# Fitting a minibinder to a mycobacterial dehydratase domain

The surface this binder covers runs from an exposed β-strand across neighboring helices and a loop, mixing greasy side chains with accessible backbone groups. It belongs to a FAS1-like dehydratase domain-containing protein from Mycobacterium, and the binder is a 78-residue miniprotein. Every complex here is a computed model, so every binding outcome is a prediction rather than a measurement.

The target: MLTLEAAVEKARQYVGLVGPAVSMKVERTTIRRFAESIGDANPLYYDEEFARATRWGGIIAPPTFLCLLLPPLPAPDIDFGTVKLNGGSVFESFRPVRPGDVIIGQAEYAEVQAKQGKGGSMLIFQGRTRYTDGDGHLVAIGTGTGIQR

The starting binder: MFFKVKQLDPAEMEKLGINEDDFTLLMEDGERRIYYQRMPDGNLAILRQSLRDDDPSEPEVYLVMNLSEEEYDELINA

Computed backbone of the complex, before any changes:
């Protein structure tokens, strides 16, 4: 098992490492099925005529739709601590996806930290996920946290 | 709009009452097969299976949660 100092130095090499991109062409039927899965009857997801009359001008997906594209980020190989905790990822969606969009998601290691606390030492990995459309415009950003202690 | 996605381990799945037999197919394309299970609290469990030949990963289960702006701020500033 590495010391915290050695673990941080080795872990720092992950900063900037980018996982494989994932992509999806967004289809109207997939949007409808997803809205059904979350039990949301909002006509923005189902009714083309209704949706066309809104400021959106057409069908949009619910913001959580992006969970269908979960870009992987390979786990770090650092021999530190006995417990690995997954804090999950929190996302801010800036615009909805629409039928016909191609959405590309990709995650990276953004930061590594070491913290000393009452319960001992922690090695903390921060990940960042970007979702872009086919023109490169940002759709959403996610921040994830992993902890070894 | 804000949301959270958290991968679940088997102990968390058991605590939440998530049974693999209760998943329903949501979608499949050439790269992935995704199933869902609607949770009693309005959250969504998804099971993701890679269909890529170069991805040996086992299926993964995630909990998907909507967040209010206040909840998001608390998580970001924790």
């Amino acid at each position: 098992m590495l010391t915290l100092e050695a673990a941080v130095e080795k872990a720092r090499q992950y900063v900037g490492l980018v996982g494989p991109a994932v992509s999806m062409k967004v289809e109207r039927t997939t949007i409808r099925r997803f809205a059904e899965s979350i039990g949301d009857a909002n006509p923005l997801y189902y009714d083309e005529e209704f949706a066309r009359a809104t400021r959106w001008g057409g069908i949009i997906a619910p913001p959580t739709f992006l969970c269908l594209l979960l870009p992987p980020l390979p786990a770090p190989d650092i021999d530190f601590g006995t417990v690995k905790l997954n804090g999950g990822s929190v996302f801010e969606s800036f615009r909805p996806v629409r039928p016909g969009d191609v959405i590309i998601g990709q995650a990276e290691y953004a930061e590594v930290q070491a913290k000393q606390g009452k319960g001992g030492s922690m090695l903390i990995f921060q990940g960042r996920t970007r979702y872009t459309d086919g023109d490169g415009h940002l759709v959403a950003i996610g921040t994830g946290t992993g902890i070894q202690r | 709009m804000f949301f959270k996605v958290k991968q679940l381990d088997p102990a968390e799945m058991e605590k939440l009452g998530i049974n693999e037999d209760d998943f329903t197919l949501l979608m499949e394309d050439g790269e992935r097969r995704i199933y869902y299970q609607r949770m009693p609290d309005g959250n969504l469990a998804i099971l993701r299976q890679s269909l890529r030949d170069d991805d040996p990963s086992e299926p993964e289960v995630y909990l998907v949660m909507n967040l209010s702006e206040e909840e998001y701020d608390e998580l970001i500033n924790a």

Each trial edits the parent, the best binder so far, which at first is the starting design.

## 1. What happens with smaller side chains at positions 3 and 46?

In F3A+I46V, the binder's F3 starts against target P63, T64 and F91, and its I46 against target C67. The pair is predicted to be strongly deleterious.

A3 keeps the backbone hydrogen bond with target F91, but its side chain reaches only T64, and V46 slips away from the target. Lost nonpolar packing is the likely cause, though the blame cannot be divided between the edits.

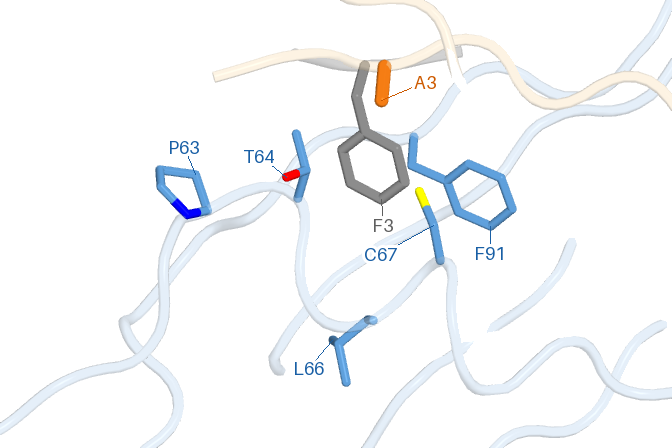
F3A near target P63, T64, L66, C67 and F91, with the old side chain in gray, the new one in orange and target residues in blue. The close-ups each come from a single predicted structure, whose polar contacts are dashed; the discussion ignores those that don't recur across predictions.

## 2. How does leucine fare at position 64?

V64L lengthens a residue in the binder's fifth strand that rests on target T64 and C67. The predicted effect is neutral, and the parent stays.

Leucine keeps those partners and adds target F34, while binder K6 loses its hydrogen bond to the backbone of target N86. The site seems to have room for the extra carbon without rewarding it.

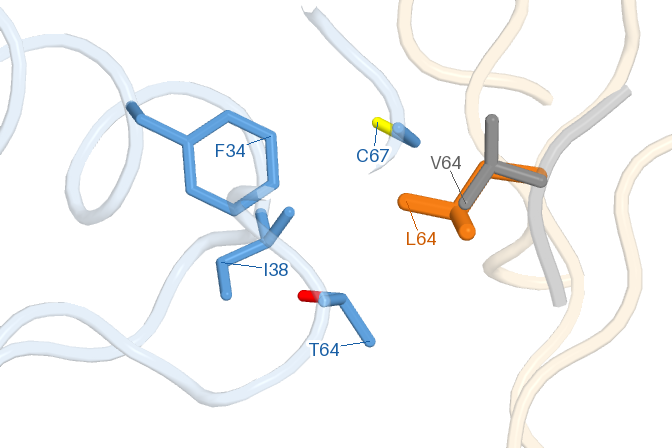
V64L beside target F34, I38, T64 and C67.

## 3. Can asparagine stand in for arginine at position 32?

The binder's R32 hydrogen-bonds to the backbone of target S23 and lies along M24. R32N brings a large predicted loss.

N32 makes no lasting contact with the target, and binder L26 separates from target S37 and L68. Asparagine can donate hydrogen bonds too, but it is probably too short to deliver one here or to cover the methionine.

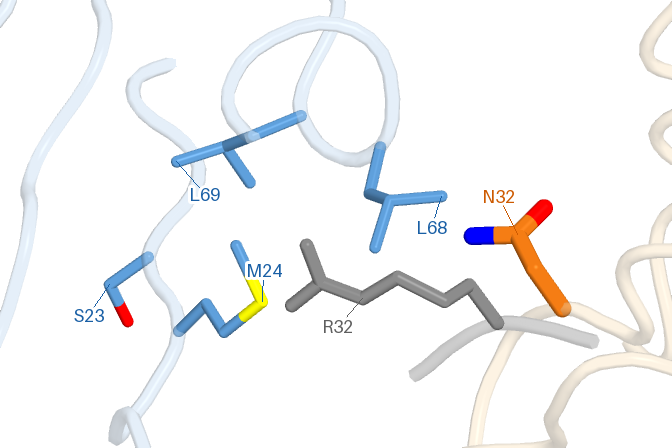
R32N with target S23, M24, L68 and L69.

## 4. Does side-chain branching matter at position 76?

I76L changes a residue in the binder's second helix that only grazes target V90. It is predicted to be beneficial, and this design becomes the parent.

L76 settles against target V90 and T143, and binder Y72 adds contacts with target F91 and E92. Farther away, binder L25 gains a backbone hydrogen bond to target R33. Leucine branches farther from the backbone than isoleucine and generally suits helices better, which may help seat this helix on the target's sheet.

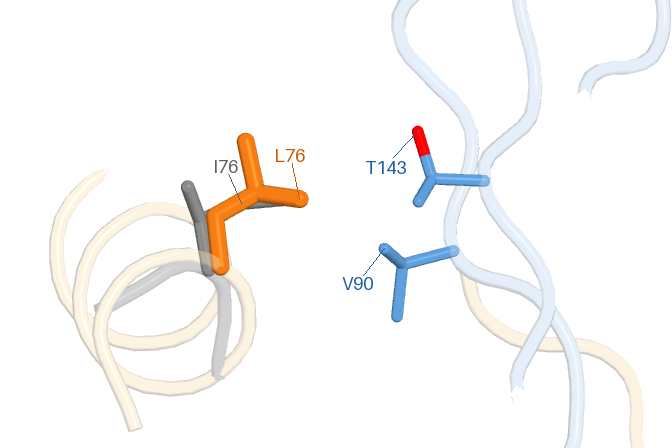
I76L next to target V90 and T143.

## 5. What does a different ring do at position 36?

Y36H replaces a tyrosine in the binder's third strand that leans on target S37. The result is a predicted loss.

Histidine still touches S37, but binder L25 loses its backbone hydrogen bond to target R33. The smaller, more polar ring may support this region less well, though its own contacts do not explain the drop.

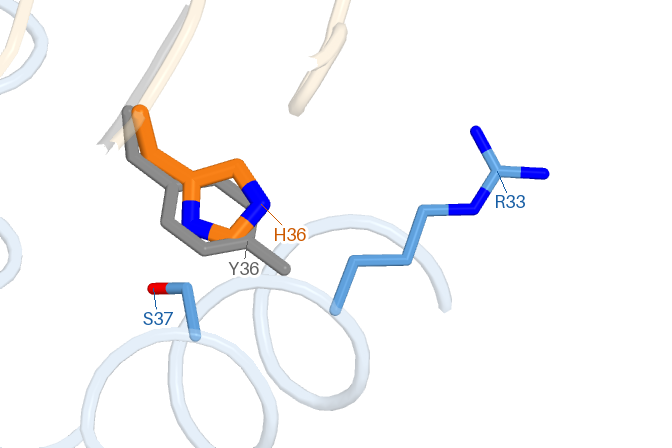
Y36H alongside target R33 and S37.

## 6. How does histidine compare with lysine at position 4?

The binder's K4 lies across target V90. K4H is predicted to be neutral and is not kept.

H4 retains V90, touches target S89 and hydrogen-bonds to the backbone of G87. Either side chain can apparently cover the valine while offering a polar group, and the longer contact list brings no predicted advantage.

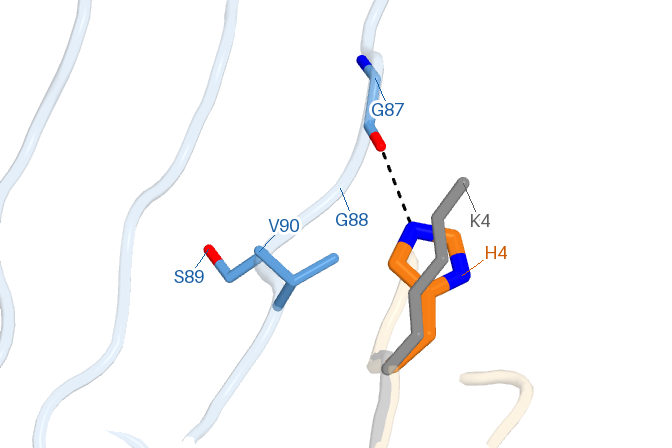
K4H along target G87, G88, S89 and V90.

## 7. What if position 44 gets shorter?

L44V trims a binder residue that meets F34, S37 and I38 on a target helix. Predicted binding is essentially unchanged, so leucine remains.

Valine keeps S37 and I38 but no longer reaches F34. That contact seems dispensable, perhaps because binder L26 also covers the ring.

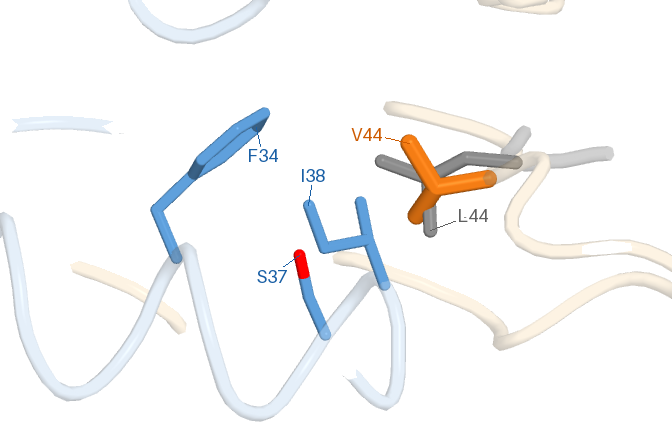
L44V facing target F34, S37 and I38.

## 8. What comes of enlarging position 5 and shrinking position 76?

V5I+L76G edits binder V5, which touches target L70 and F91 and pairs its backbone with S89, and binder L76, which rests on target V90 and T143. Together they are predicted to be neutral, and neither is adopted here.

I5 keeps valine's contacts and adds target C67. G76 has no side chain to offer, and binder Y72 leaves target F91. A gain at position 5 may offset a loss at 76, but the pair cannot establish that.

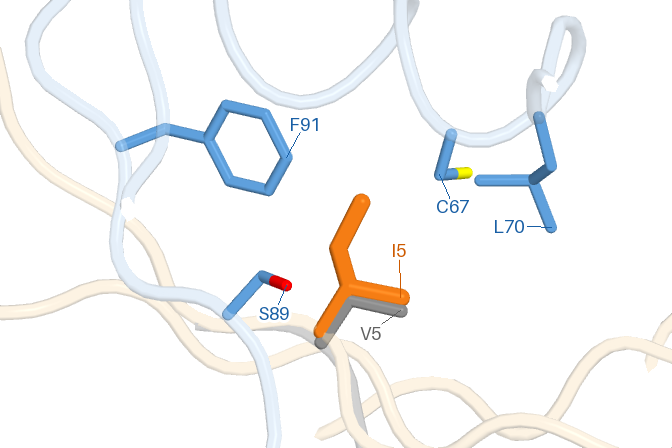
V5I among target C67, L70, S89 and F91.

## 9. How does the first strand respond to glutamine and alanine?

F3Q+K4A replaces binder F3, which contacts target P63, T64 and F91, and binder K4, which covers target V90. A large loss is predicted.

Q3 still touches T64 and F91 but loses P63 and the backbone hydrogen bond with F91. A4 only brushes target G88 and S89, and binder M1 loses its backbone pairing with target S93. The start of the strand seems to peel away. A polar amide in a greasy site is a plausible cause, though the alanine may contribute.

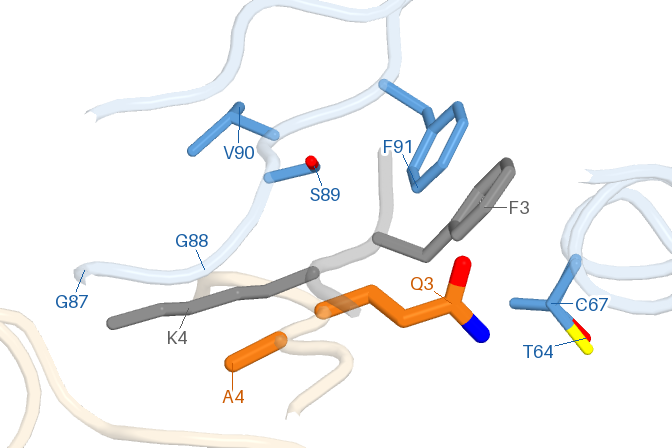
F3Q+K4A with target T64, C67, G87, G88, S89, V90 and F91.

## 10. What do polar rings do at positions 26 and 36?

In L26Y+Y36H, binder L26 starts among target R33, F34, S37 and L68, and binder Y36 against S37. The combination is predicted to be strongly deleterious.

Y26 hydrogen-bonds to the backbone of target T30 and F34, and H36 to S37, but binder M27 leaves T30 and binder L44 leaves S37. Y36H alone gives a smaller predicted loss, so the tyrosine probably adds to the damage, perhaps by displacing its neighbors.

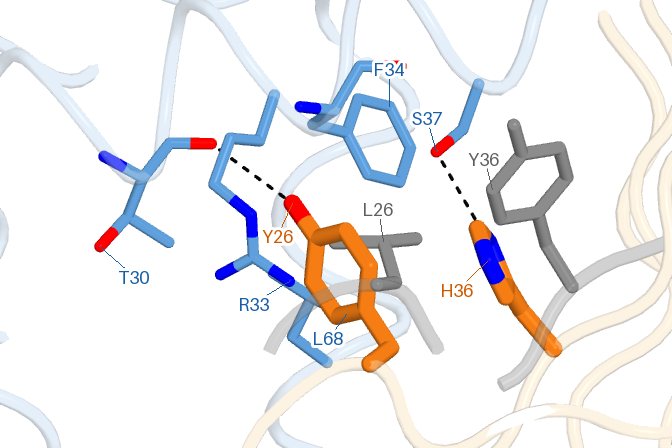
L26Y+Y36H around target T30, R33, F34, S37 and L68.

## 11. What about isoleucine at position 5 with alanine at 75?

V5I+L75A changes binder V5, which sits against target L70 and F91, and binder L75, which touches target V90. The pair yields a predicted gain and joins I76L in the new parent.

I5 again reaches target C67, binder F3 adds target L66, and binder I46 regains C67. A75 still touches V90. Isoleucine may fill the nonpolar patch better, while alanine favors the helix and L76 stays in place. Neither edit is tested alone, so they share the credit.

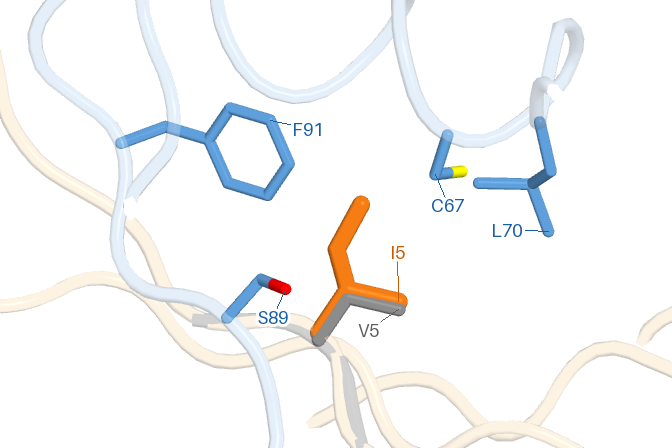
V5I with target C67, L70, S89 and F91.

## 12. Can positions 26 and 46 trade bulk?

L26V+I46M shortens binder L26, which contacts target R33, F34, S37 and L68, and lengthens binder I46, which contacts target C67. This is predicted to be deleterious.

M46 extends to target L70, but V26 loses S37, and binder R32 loses its hydrogen bond to target S23. Methionine's reach may not make up for looser packing elsewhere, though the two effects are entangled.

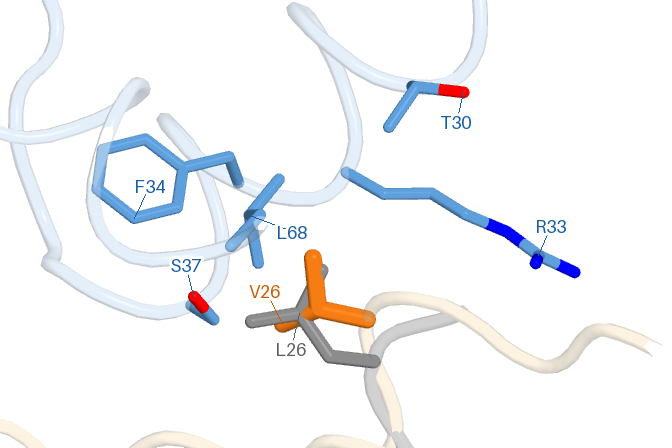
L26V near target T30, R33, F34, S37 and L68.

## 13. What does valine at position 26 do alone?

L26V by itself tests the binder leucine lying among target R33, F34, S37 and L68. The prediction is a loss.

Valine holds on to F34 and L68 but misses R33 and S37, and binder R32 comes off target M24. Leucine's extra length probably lets it span this site. This edit could also account for the previous trial's result.

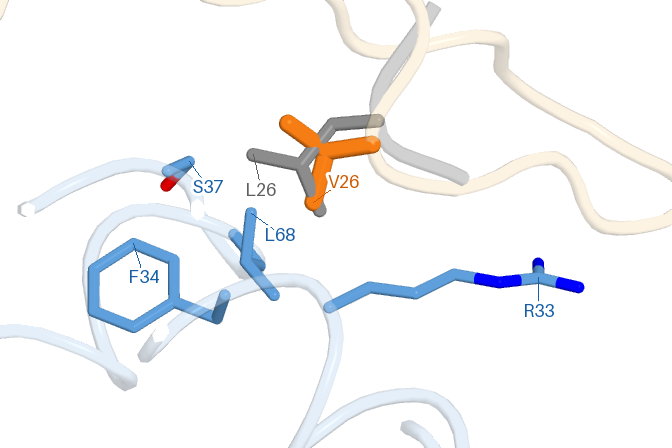
L26V beside target R33, F34, S37 and L68.

## 14. Does serine at position 24 change the picture?

T24S+L26V pairs the same edit, facing target R33, F34, S37 and L68, with a change to binder T24, which has no stable target contact. The pair is predicted to be deleterious.

S24 also stays clear of the target. V26 makes a backbone hydrogen bond to R33, but its side chain meets only F34 and L68. The shortened residue at 26 remains the likely problem.

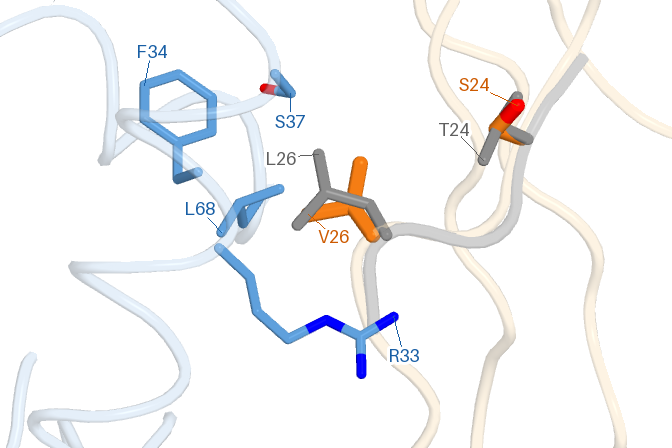
T24S+L26V with target R33, F34, S37 and L68.

## 15. How does an aromatic ring fare at position 44?

L44F enlarges the binder residue touching target F34, S37 and I38. It comes out neutral in the prediction, and the parent stands.

The ring gives up S37 and reaches target T64 and C67, while binder L26 loses target R33. With valine also tolerated, this position seems to accept nonpolar side chains of quite different sizes.

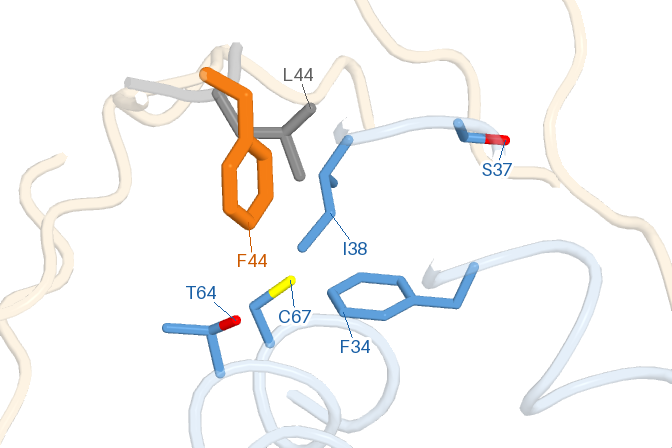
L44F among target F34, S37, I38, T64 and C67.

## 16. Can positions 26 and 44 exchange bulk?

L26V+L44F alters two binder leucines that both contact target F34 and S37, with L26 also touching R33 and L68, and L44 touching I38. A loss is predicted.

F44 makes the same contacts as in the previous trial, but V26 retains only S37. Since L44F alone is neutral, the valine is the likely cause, and the larger neighbor does not compensate.

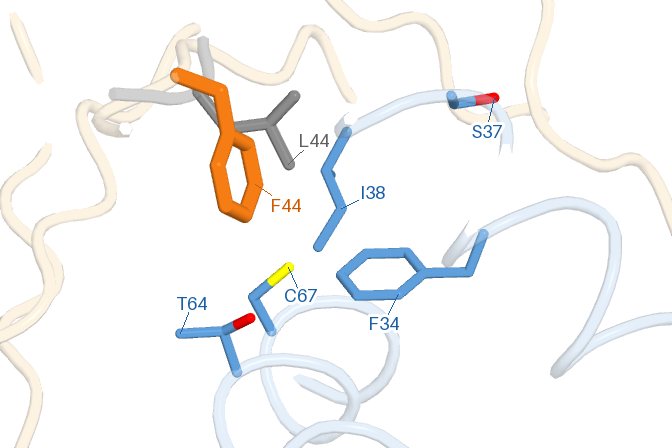
L44F near target F34, S37, I38, T64 and C67.

## 17. What does phenylalanine do at position 25?

L25F changes a binder residue whose backbone hydrogen-bonds to target R33. The edit is predicted to be neutral and is not carried forward.

F25 keeps that bond and adds no packing against the target. An interaction made through the backbone probably depends little on which of these side chains is attached.

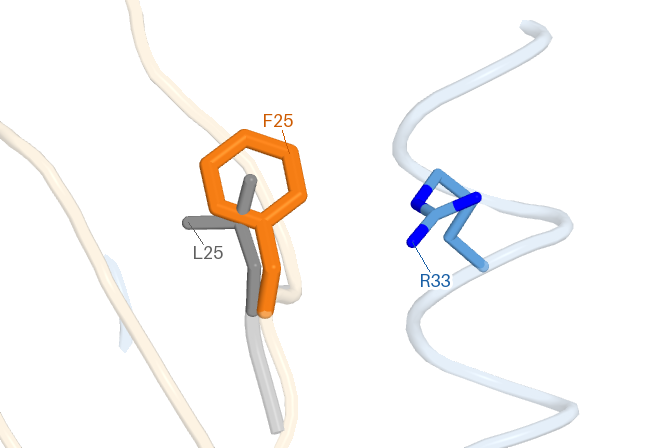
L25F next to target R33.

## What this target wants from a binder

The best design overall comes from trial 11 and carries V5I+L75A+I76L. It is predicted to bind better than the start, and its interface is modeled with confidence.

Its sequence: MFFKIKQLDPAEMEKLGINEDDFTLLMEDGERRIYYQRMPDGNLAILRQSLRDDDPSEPEVYLVMNLSEEEYDEALNA

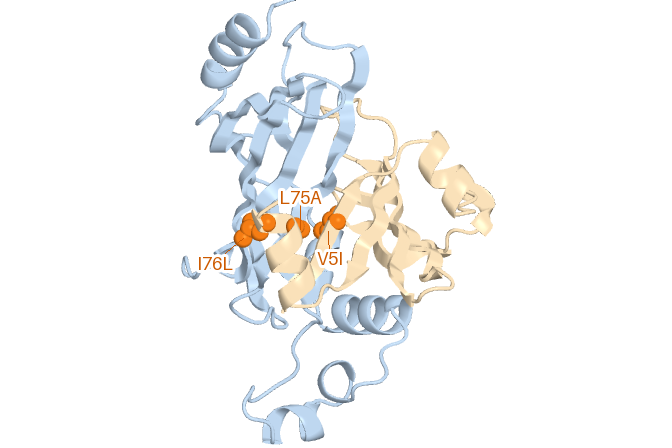
The whole final complex, with the target in pale blue, the binder in pale orange and side chains that differ from the start as orange spheres.

The predictions favor a first strand whose backbone pairs with target S89, F91 and S93, with nonpolar side chains at binder positions 3 and 5. Phenylalanine at 3 covers target P63, T64, L66 and F91, and isoleucine at 5 reaches C67, L70 and F91, although neither position is tested alone.

Against the target's helices, the models prefer leucine at binder position 26 and tyrosine at 36. Position 32 is best served by arginine, long enough to reach target S23 and M24. In the binder's second helix, leucine is favored at 76, against target T143, with alanine at 75 beside target V90 as part of a beneficial pair. Binder positions 25, 44 and 64 tolerate the nonpolar alternatives tried, and position 4 accepts lysine or histidine.

The predictions argue against shortening position 32, putting valine or tyrosine at 26, using histidine at 36, and the combinations that remove the ring at 3. Extra contacts or hydrogen bonds alone are no reason to expect tighter binding.